# Designing a minibinder against Francci3_3418

The target is the sporulation-specific cell division protein Francci3_3418 from Frankia casuarinae.

Target sequence: MLRHSSTPAHVVARDLSVDYVTEEGEREAIPGTLRYDPADPFAVELILRPGEEAITWIFARALLAEGIEVPAGTGDVRIRPTRSKGQTVITVSLSSPSGHADLELAKSKVTAFLADCHGQVPAGRESNGIDWNNELHMLLRTRNT

Starting binder sequence: NLLTLAELIEALKGKSEEESKDILRDYLREFIEEQGEEDEYSDEDIENAVEKLVPIFRRYNGVPDEDGDKFVSILQ

Co-folded model of the target and the binder:
């Protein structure tokens, strides 16, 4: 598991205001953060703070990258560009057993976040830092320390 | 040919939990065979590994976990 490298990749985080869109079409701002940790290079985190406690959604970085251009997603996180008050925003639709929520993120914030992520780990290079063979062997062994 | 990690993530997109288990089980058997390690791991070892892998790969599909379900409930 130990890895030696010349230049470590860095966690990327960008704070943003996230608009929750109510059933009546009103917007309620929620503080949020987009976060990417190169140690989990295929995933991004959307961290939401509707109160003092943070709630995190995790999904594929590739889903977000596709979703800023065209509707993307087949699961409980779907992402697409939409129009809001004459501007393009990124709509993130969340589904769970408890219901459905639409969130709107400023496109410039999402694009800047992805540019930072791709600066750390380019698209297509996500696996370069993962010894997948070793990870599979560790999972197949029942003893853990 | 054994899928790369990136190809495996893609193959599991949109799959149910049971479909994902089936795909991962076959994948692990192929991995063991390619390593020449068929006699080193039991079916129980394979099933244990599948159970550890399923939640990891389902994260990339954006399925809700307990915290995500609570968030949607609060917003409603």
């Amino acid at each position: 598991m130990l890895r030696h490298s010349s230049t470590p990749a860095h966690v990327v985080a960008r704070d943003l205001s996230v608009d929750y869109v109510t059933e009546e079409g009103e917007r309620e701002a929620i503080p949020g953060t987009l976060r990417y940790d190169p140690a989990d290079p295929f995933a991004v985190e959307l961290i939401l703070r509707p109160g003092e406690e943070a709630i995190t959604w995790i999904f594929a970085r590739a889903l977000l990258a596709e979703g800023i251009e065209v509707p993307a997603g087949t699961g409980d996180v779907r992402i697409r560009p939409t129009r809001s008050k004459g501007q393009t925003v990124i709509t993130v639709s969340l589904s769970s057993p408890s219901g459905h929520a639409d969130l709107e993120l400023a496109k410039s914030k999402v694009t800047a976040f992805l540019a930072d992520c791709h600066g750390q780990v380019p698209a297509g290079r996500e696996s370069n830092g993962i010894d997948w063979n070793n990870e599979l062997h560790m999972l197949l062994r029942t003893r853990n320390t | 040919n054994l899928l790369t990690l990136a190809e495996l993530i893609e193959a599991l997109k949109g799959k149910s939990e049971e479909e994902s288990k089936d795909i991962l089980r076959d994948y692990l058997r192929e991995f063991i065979e390619e390593q020449g390690e068929e006699d080193e791991y039991s079916d129980e070892d394979i099933e244990n590994a599948v159970e550890k892998l399923v939640p990891i790969f389902r994260r990339y599909n954006g399925v809700p976990d307990e915290d995500g379900d609570k968030f949607v409930s609060i917003l409603q």

All structures and binding outcomes described here are computed, not measured.

## 1. D45→Q and G68→Q

Carrying D45→Q and G68→Q, the binder is predicted to bind about as well as the starting design, our initial template. In helix 3, Q45 hydrogen-bonds to the backbone of target L140, a residue the shorter aspartate only grazes. In helix 4, Q68 puts a side chain against target W57. Neither contact brings a clear gain, so the template stays.

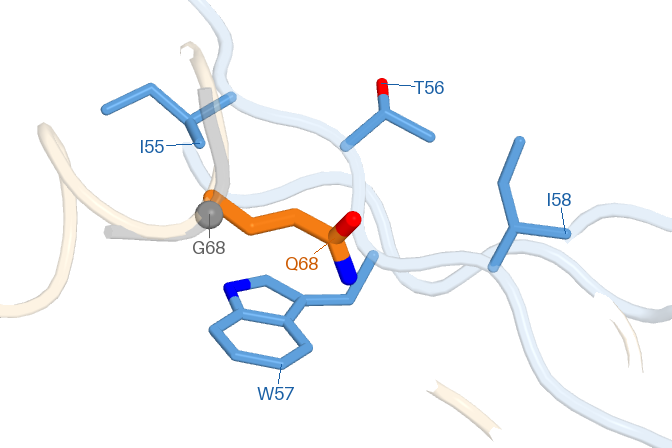
G68→Q, with the old residue gray, the new side chain orange, and target I55, T56, W57 and I58 blue. Only one of the repeated predictions is pictured each time, with dashes for its possible hydrogen bonds; the text goes by what most predictions agree on, which may be fewer bonds.

## 2. P64→A and V72→L

With P64→A and V72→L, the modelled association improves. In helix 4, L72 keeps valine's contacts, including target W57, and reaches target strand residues L94, S95 and A101. In the preceding loop, A64 gains a backbone hydrogen bond to target D76. Fuller packing or release from proline's ring could be responsible. This candidate becomes the template.

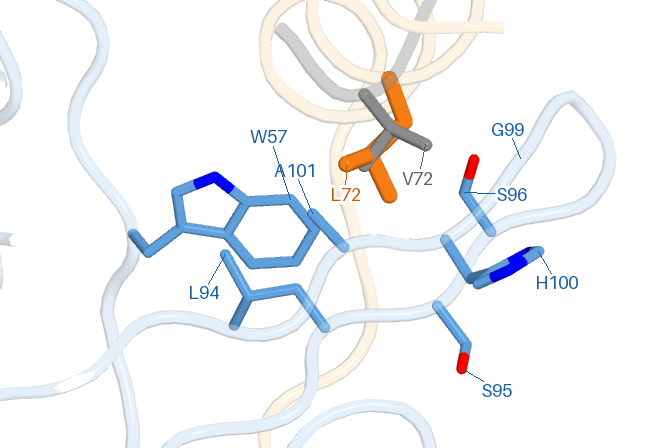
V72→L among target W57, L94, S95, S96, G99, H100 and A101.

## 3. L53→W and Y60→E

Introducing L53→W and Y60→E into helix 3 leaves predicted affinity about the same. The bulky W53 extends beyond target L139 to F42 and M138. Position 60 gives up its hydrogen bond to target D40 and its packing against F42 and A43, meeting target W132 instead. The binder shifts on the target, and gains may offset losses. Neither substitution is kept.

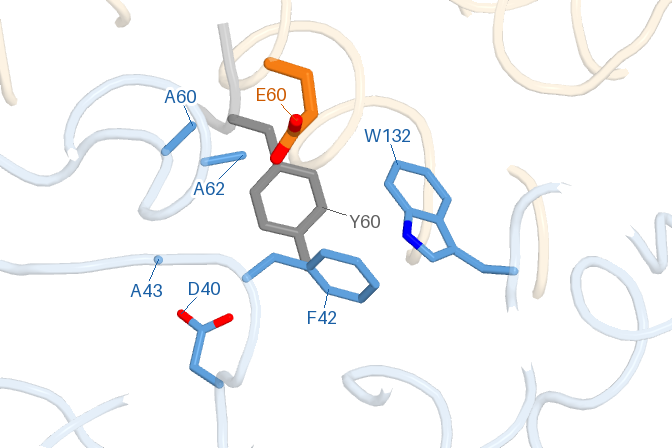
Y60→E with target D40, F42, A43 and W132.

## 4. D45→Q and G68→Q on the current template

For D45→Q and G68→Q in this background, the computed verdict is slightly beneficial. Q45 again bonds to the backbone of target L140, but Q68 now adds a hydrogen bond to the backbone of target T56 while resting against W57. Binder E37 also gains a salt bridge to target R141. Perhaps A64 and L72, which both contact target W57, help seat Q68. This candidate becomes the template.

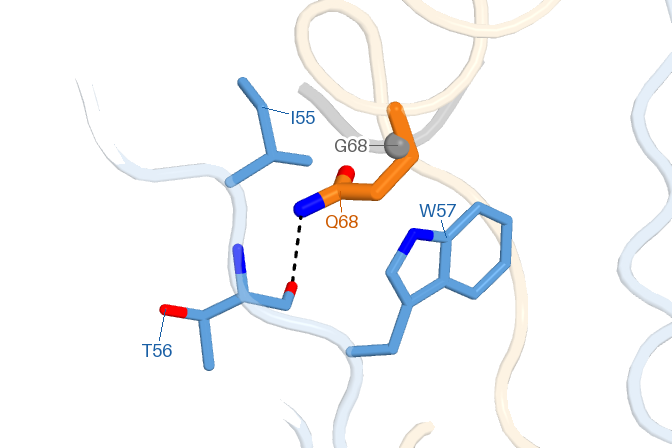
G68→Q beside target I55, T56 and W57.

## 5. Q45→D and R59→Q

The predicted affinity of the Q45→D, R59→Q candidate is maintained. In helix 3, position 45 switches its hydrogen bond from target L140 to T142. Q59 still lies against target I58 but loses arginine's salt bridge to target D40, which suggests that the bridge is dispensable. The template is unchanged.

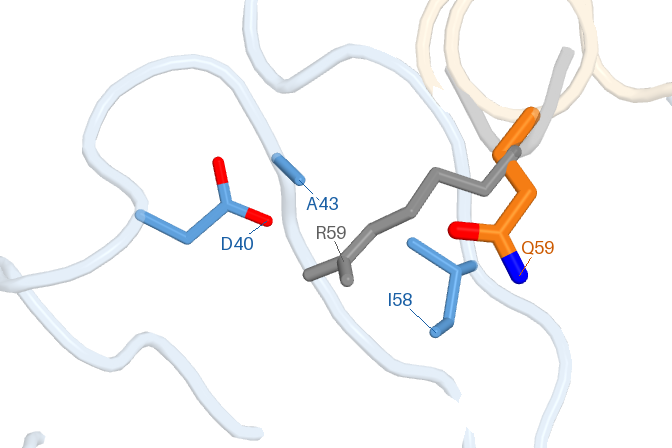
R59→Q near target D40, A43 and I58.

## 6. L5→W, Q35→Y, A49→I and D67→F

Carrying L5→W, Q35→Y, A49→I and D67→F, one in each helix, the binder is predicted to bind far worse. In the template, L5 sits against target F42, I130 and W132, Q35 against target H137, and A49 against target L139 and L140, while D67 skims target I55. Larger side chains may crowd these sites, but the candidate cannot be placed reliably, so no contacts identify the cause. It is dropped.

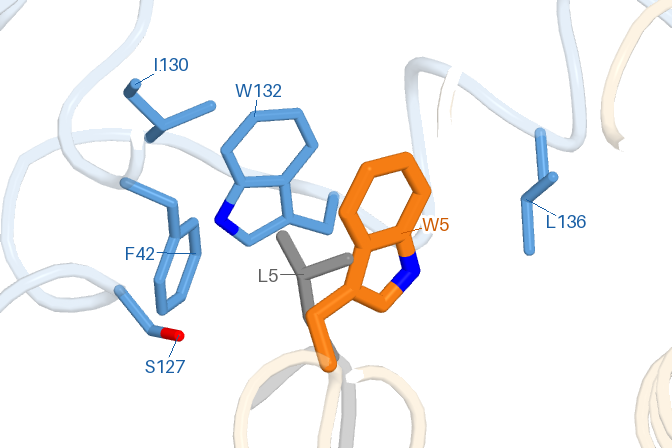
L5→W with target F42, S127, I130, W132 and L136.

## 7. L72→I and S73→E

With L72→I and S73→E in helix 4, the modelled association deteriorates. I72 keeps most of leucine's neighbours but trades target S95 for S98, while E73 largely loses serine's contact with target S98. Isoleucine branches closer to the backbone and may fit less well, though the added charge could also matter. The template stays.

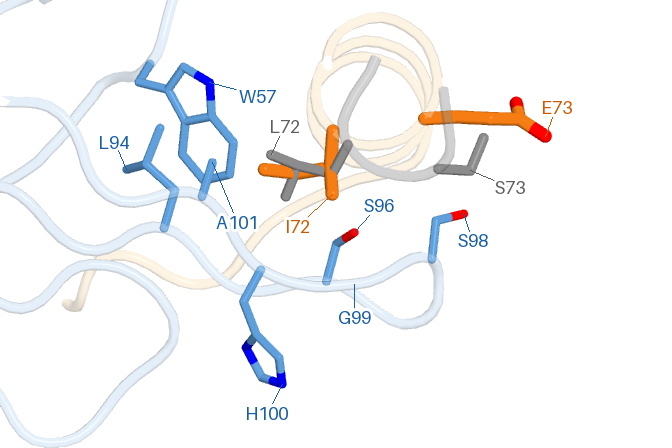
L72→I and S73→E near target W57, L94, S96, S98 and H100.

## 8. I9→F and L75→W

Introducing I9→F and L75→W decreases predicted affinity. In helix 4, W75 keeps target Y20 and adds I30, P50, A101 and L103. In helix 1, F9 still meets target F42, but binder A6 loses that residue and binder L5 loses target I130. Disturbing helix 1 may outweigh tryptophan's extra packing. Both substitutions are discarded.

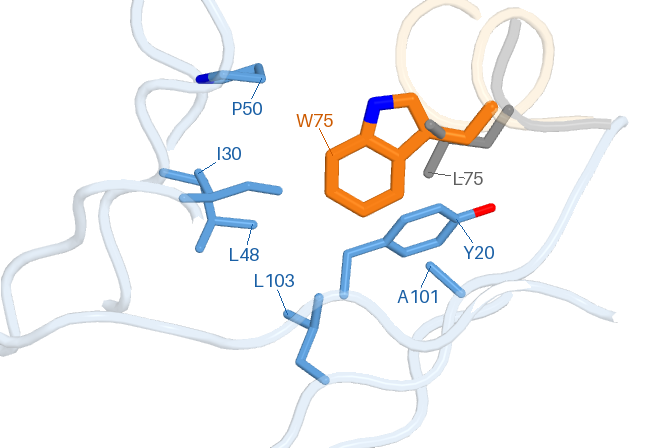
L75→W among target Y20, I30, L48, P50, A101 and L103.

## 9. A6→L and E37→L

The computed verdict on A6→L and E37→L is detrimental. In helix 1, L6 engages target F42 less than alanine does, despite its size. In the loop after helix 2, leucine cannot supply glutamate's hydrogen bond to target H137 or its salt bridge to target R141. A poor fit at position 6 or a greasy residue in polar surroundings could explain the decline. Neither is kept.

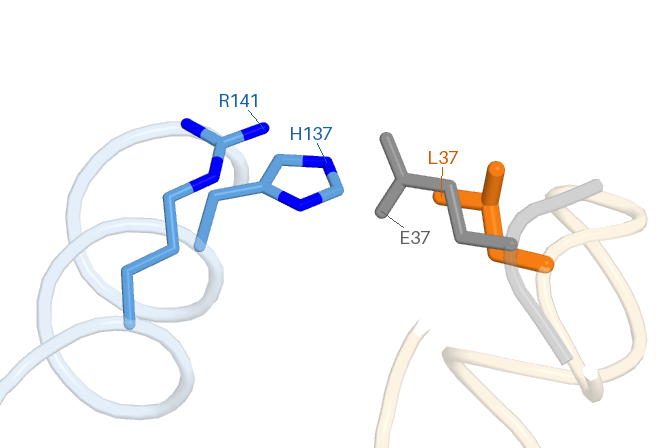
E37→L beside target H137 and R141.

## 10. L5→K, R59→N, F71→Q and Q76→N

The predicted affinity of the L5→K, R59→N, F71→Q, Q76→N candidate increases. In helix 1, lysine's hydrocarbon stem preserves packing against target F42, I130 and W132, while its charged tip pairs with target E135. In helix 4, Q71 trades contact with target L48 and P50 for a hydrogen bond to the backbone of target T56.

N59 loses the bridge to target D40 and the terminal N76 makes only glancing contacts, but binder G62 gains backbone hydrogen bonds to target D76 and V77. The new polar pairings plausibly help, though no single substitution can take the credit. This candidate becomes the template.

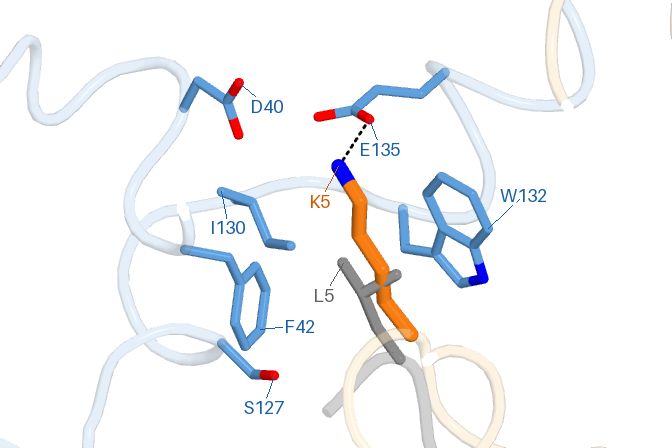
L5→K with target D40, F42, I130, W132 and E135.

## 11. L3→F and I74→F

Carrying L3→F and I74→F, the binder is expected to bind much like the template. Position 3, in the N-terminal loop, only brushes target W132 with either side chain, and F74 in helix 4 has less contact with target I55 than isoleucine does. Neither ring appears to find a pocket, and the template stays.

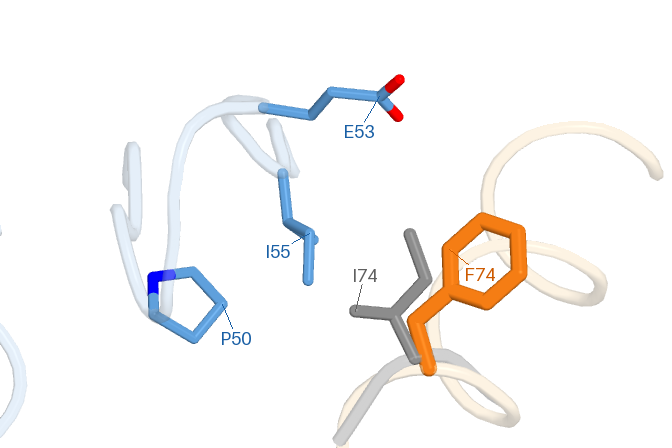
I74→F near target P50, E53 and I55.

## 12. E37→T and I46→V

With E37→T and I46→V, the modelled association seems to hold. T37 loses glutamate's bonds to target H137 and R141, but binder Q35 and Y41 gain hydrogen bonds to that histidine, perhaps compensating. Position 46 in helix 3 remains at the margin of target L140. Glutamate thus looks replaceable, and its loss alone may not explain candidate 9. Neither substitution is adopted.

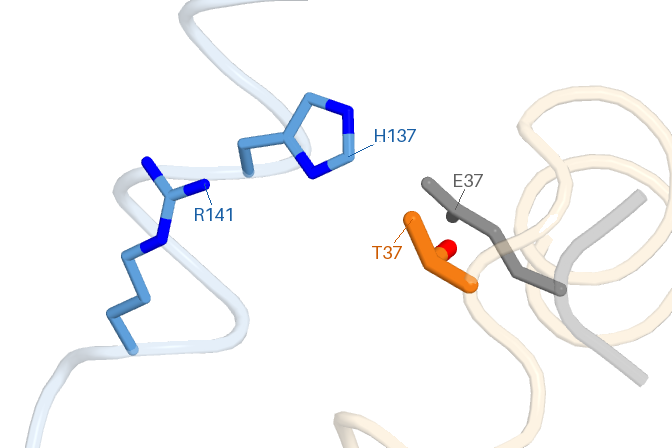
E37→T beside target H137 and R141.

## 13. A64→H and S73→A

Introducing A64→H and S73→A leaves predicted affinity essentially unchanged. From its loop, H64 adds a hydrogen bond to target D76 and reaches target S96 and P97, while A73 only grazes target S98. Binder D69 and I74 lose packing against target S98 and I55 respectively, possibly cancelling the gain. The template stands.

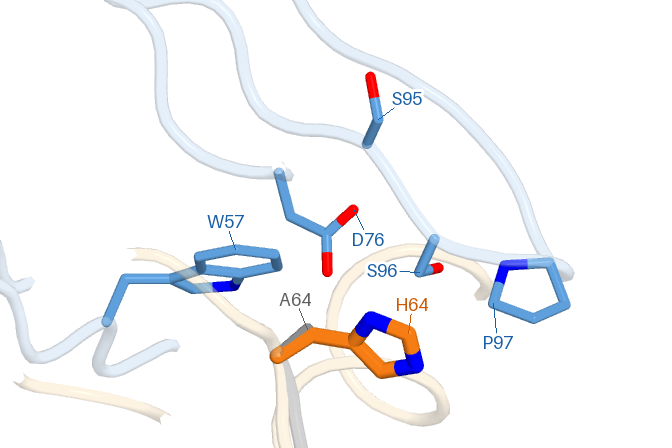
A64→H with target W57, D76, S95, S96 and P97.

## 14. Q45→L and A64→Y

For Q45→L and A64→Y, the computed verdict is detrimental. Leucine cannot keep glutamine's hydrogen bond to the backbone of target L140. Y64 reaches target I58 and V77, but binder Q68 loses target W57, and binder D69 loses hydrogen bonds to target S96 and S98 while approaching the like-charged target D76. The large ring may displace helix 4. The candidate is dropped.

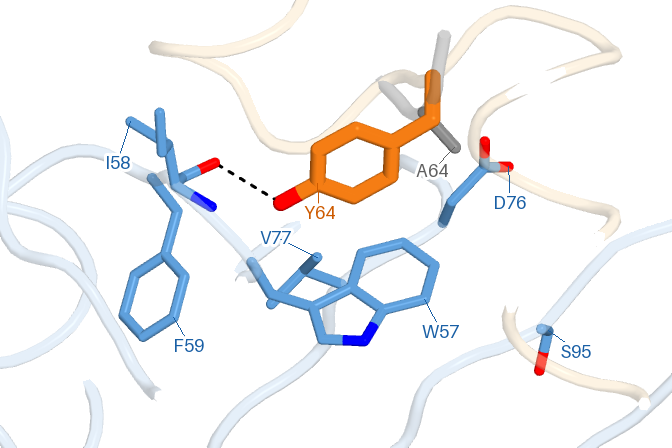
A64→Y among target W57, I58, F59, D76 and V77.

## 15. T4→D and D67→E

The predicted affinity of the T4→D, D67→E candidate increases slightly. Position 4, just before helix 1, only skims target W132 before and after, and position 67 in helix 4 has no persistent target partner. Binder D69 regains packing against target P97, but the contacts do not really explain the gain. This candidate becomes the template.

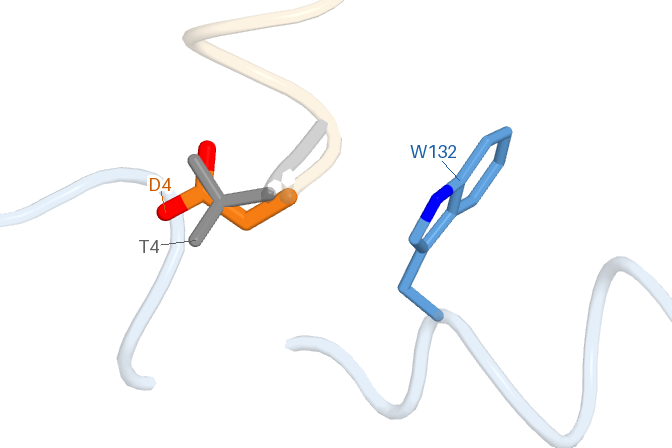
T4→D near target W132.

## 16. Y60→Q and Q71→L

Carrying Y60→Q and Q71→L, the binder is predicted to bind far worse. In helix 3, Q60 keeps target F42 but loses tyrosine's hydrogen bond to target D40 and contact with A43. In helix 4, L71 gains target L48 but forfeits the bond to target T56. Binder G62 also loses its bond to target D76. Candidate 3 tolerates losing tyrosine in a shifted pose, and earlier templates carry a hydrophobic F71, so the combined losses may be what matters. The template stays.

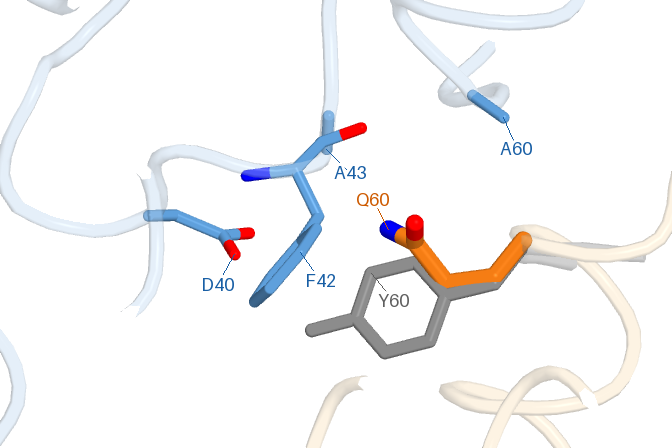
Y60→Q with target D40, F42, A43 and A60.

## What this target wants from a binder

The best design is candidate 15, predicted to bind far better than the start. It carries T4→D, L5→K, D45→Q, R59→N, P64→A, D67→E, G68→Q, F71→Q, V72→L and Q76→N.

Final binder sequence: NLLDKAELIEALKGKSEEESKDILRDYLREFIEEQGEEDEYSDEQIENAVEKLVPIFRNYNGVADEEQDKQLSILN

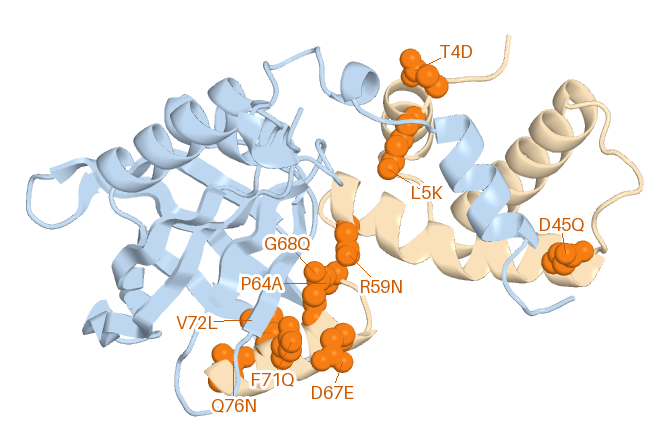
The final complex, with the target pale blue, the binder pale orange, and side chains that differ from the start as orange spheres.

The predictions favor hydrophobic packing edged with polar bonds. Around target F42 and W132, that means a long, positively tipped K5 reaching target E135, modestly sized A6 and I9, and an aromatic Y60 whose hydroxyl can bond to target D40. Binder F31, I32, Y41, A49 and L53 cover the target helix bearing L136, L139 and L140, flanked by polar residues at binder positions 37 and 45, though most of this hydrophobic set is never varied.

Around target W57, the favored binder has leucine at 72, alanine at 64 (histidine is tolerated) and glutamines at 68 and 71. Binder G62 pairs with the target backbone, and binder D69 bonds to target S96 and S98.

Extra bulk alone is not rewarded. With the caveat that substitutions always come in groups, the predictions disfavor enlarging several interface residues at once, replacing hydrogen-bonding side chains with leucine, and adding large rings at binder positions 9, 64 or 75 at the expense of established contacts.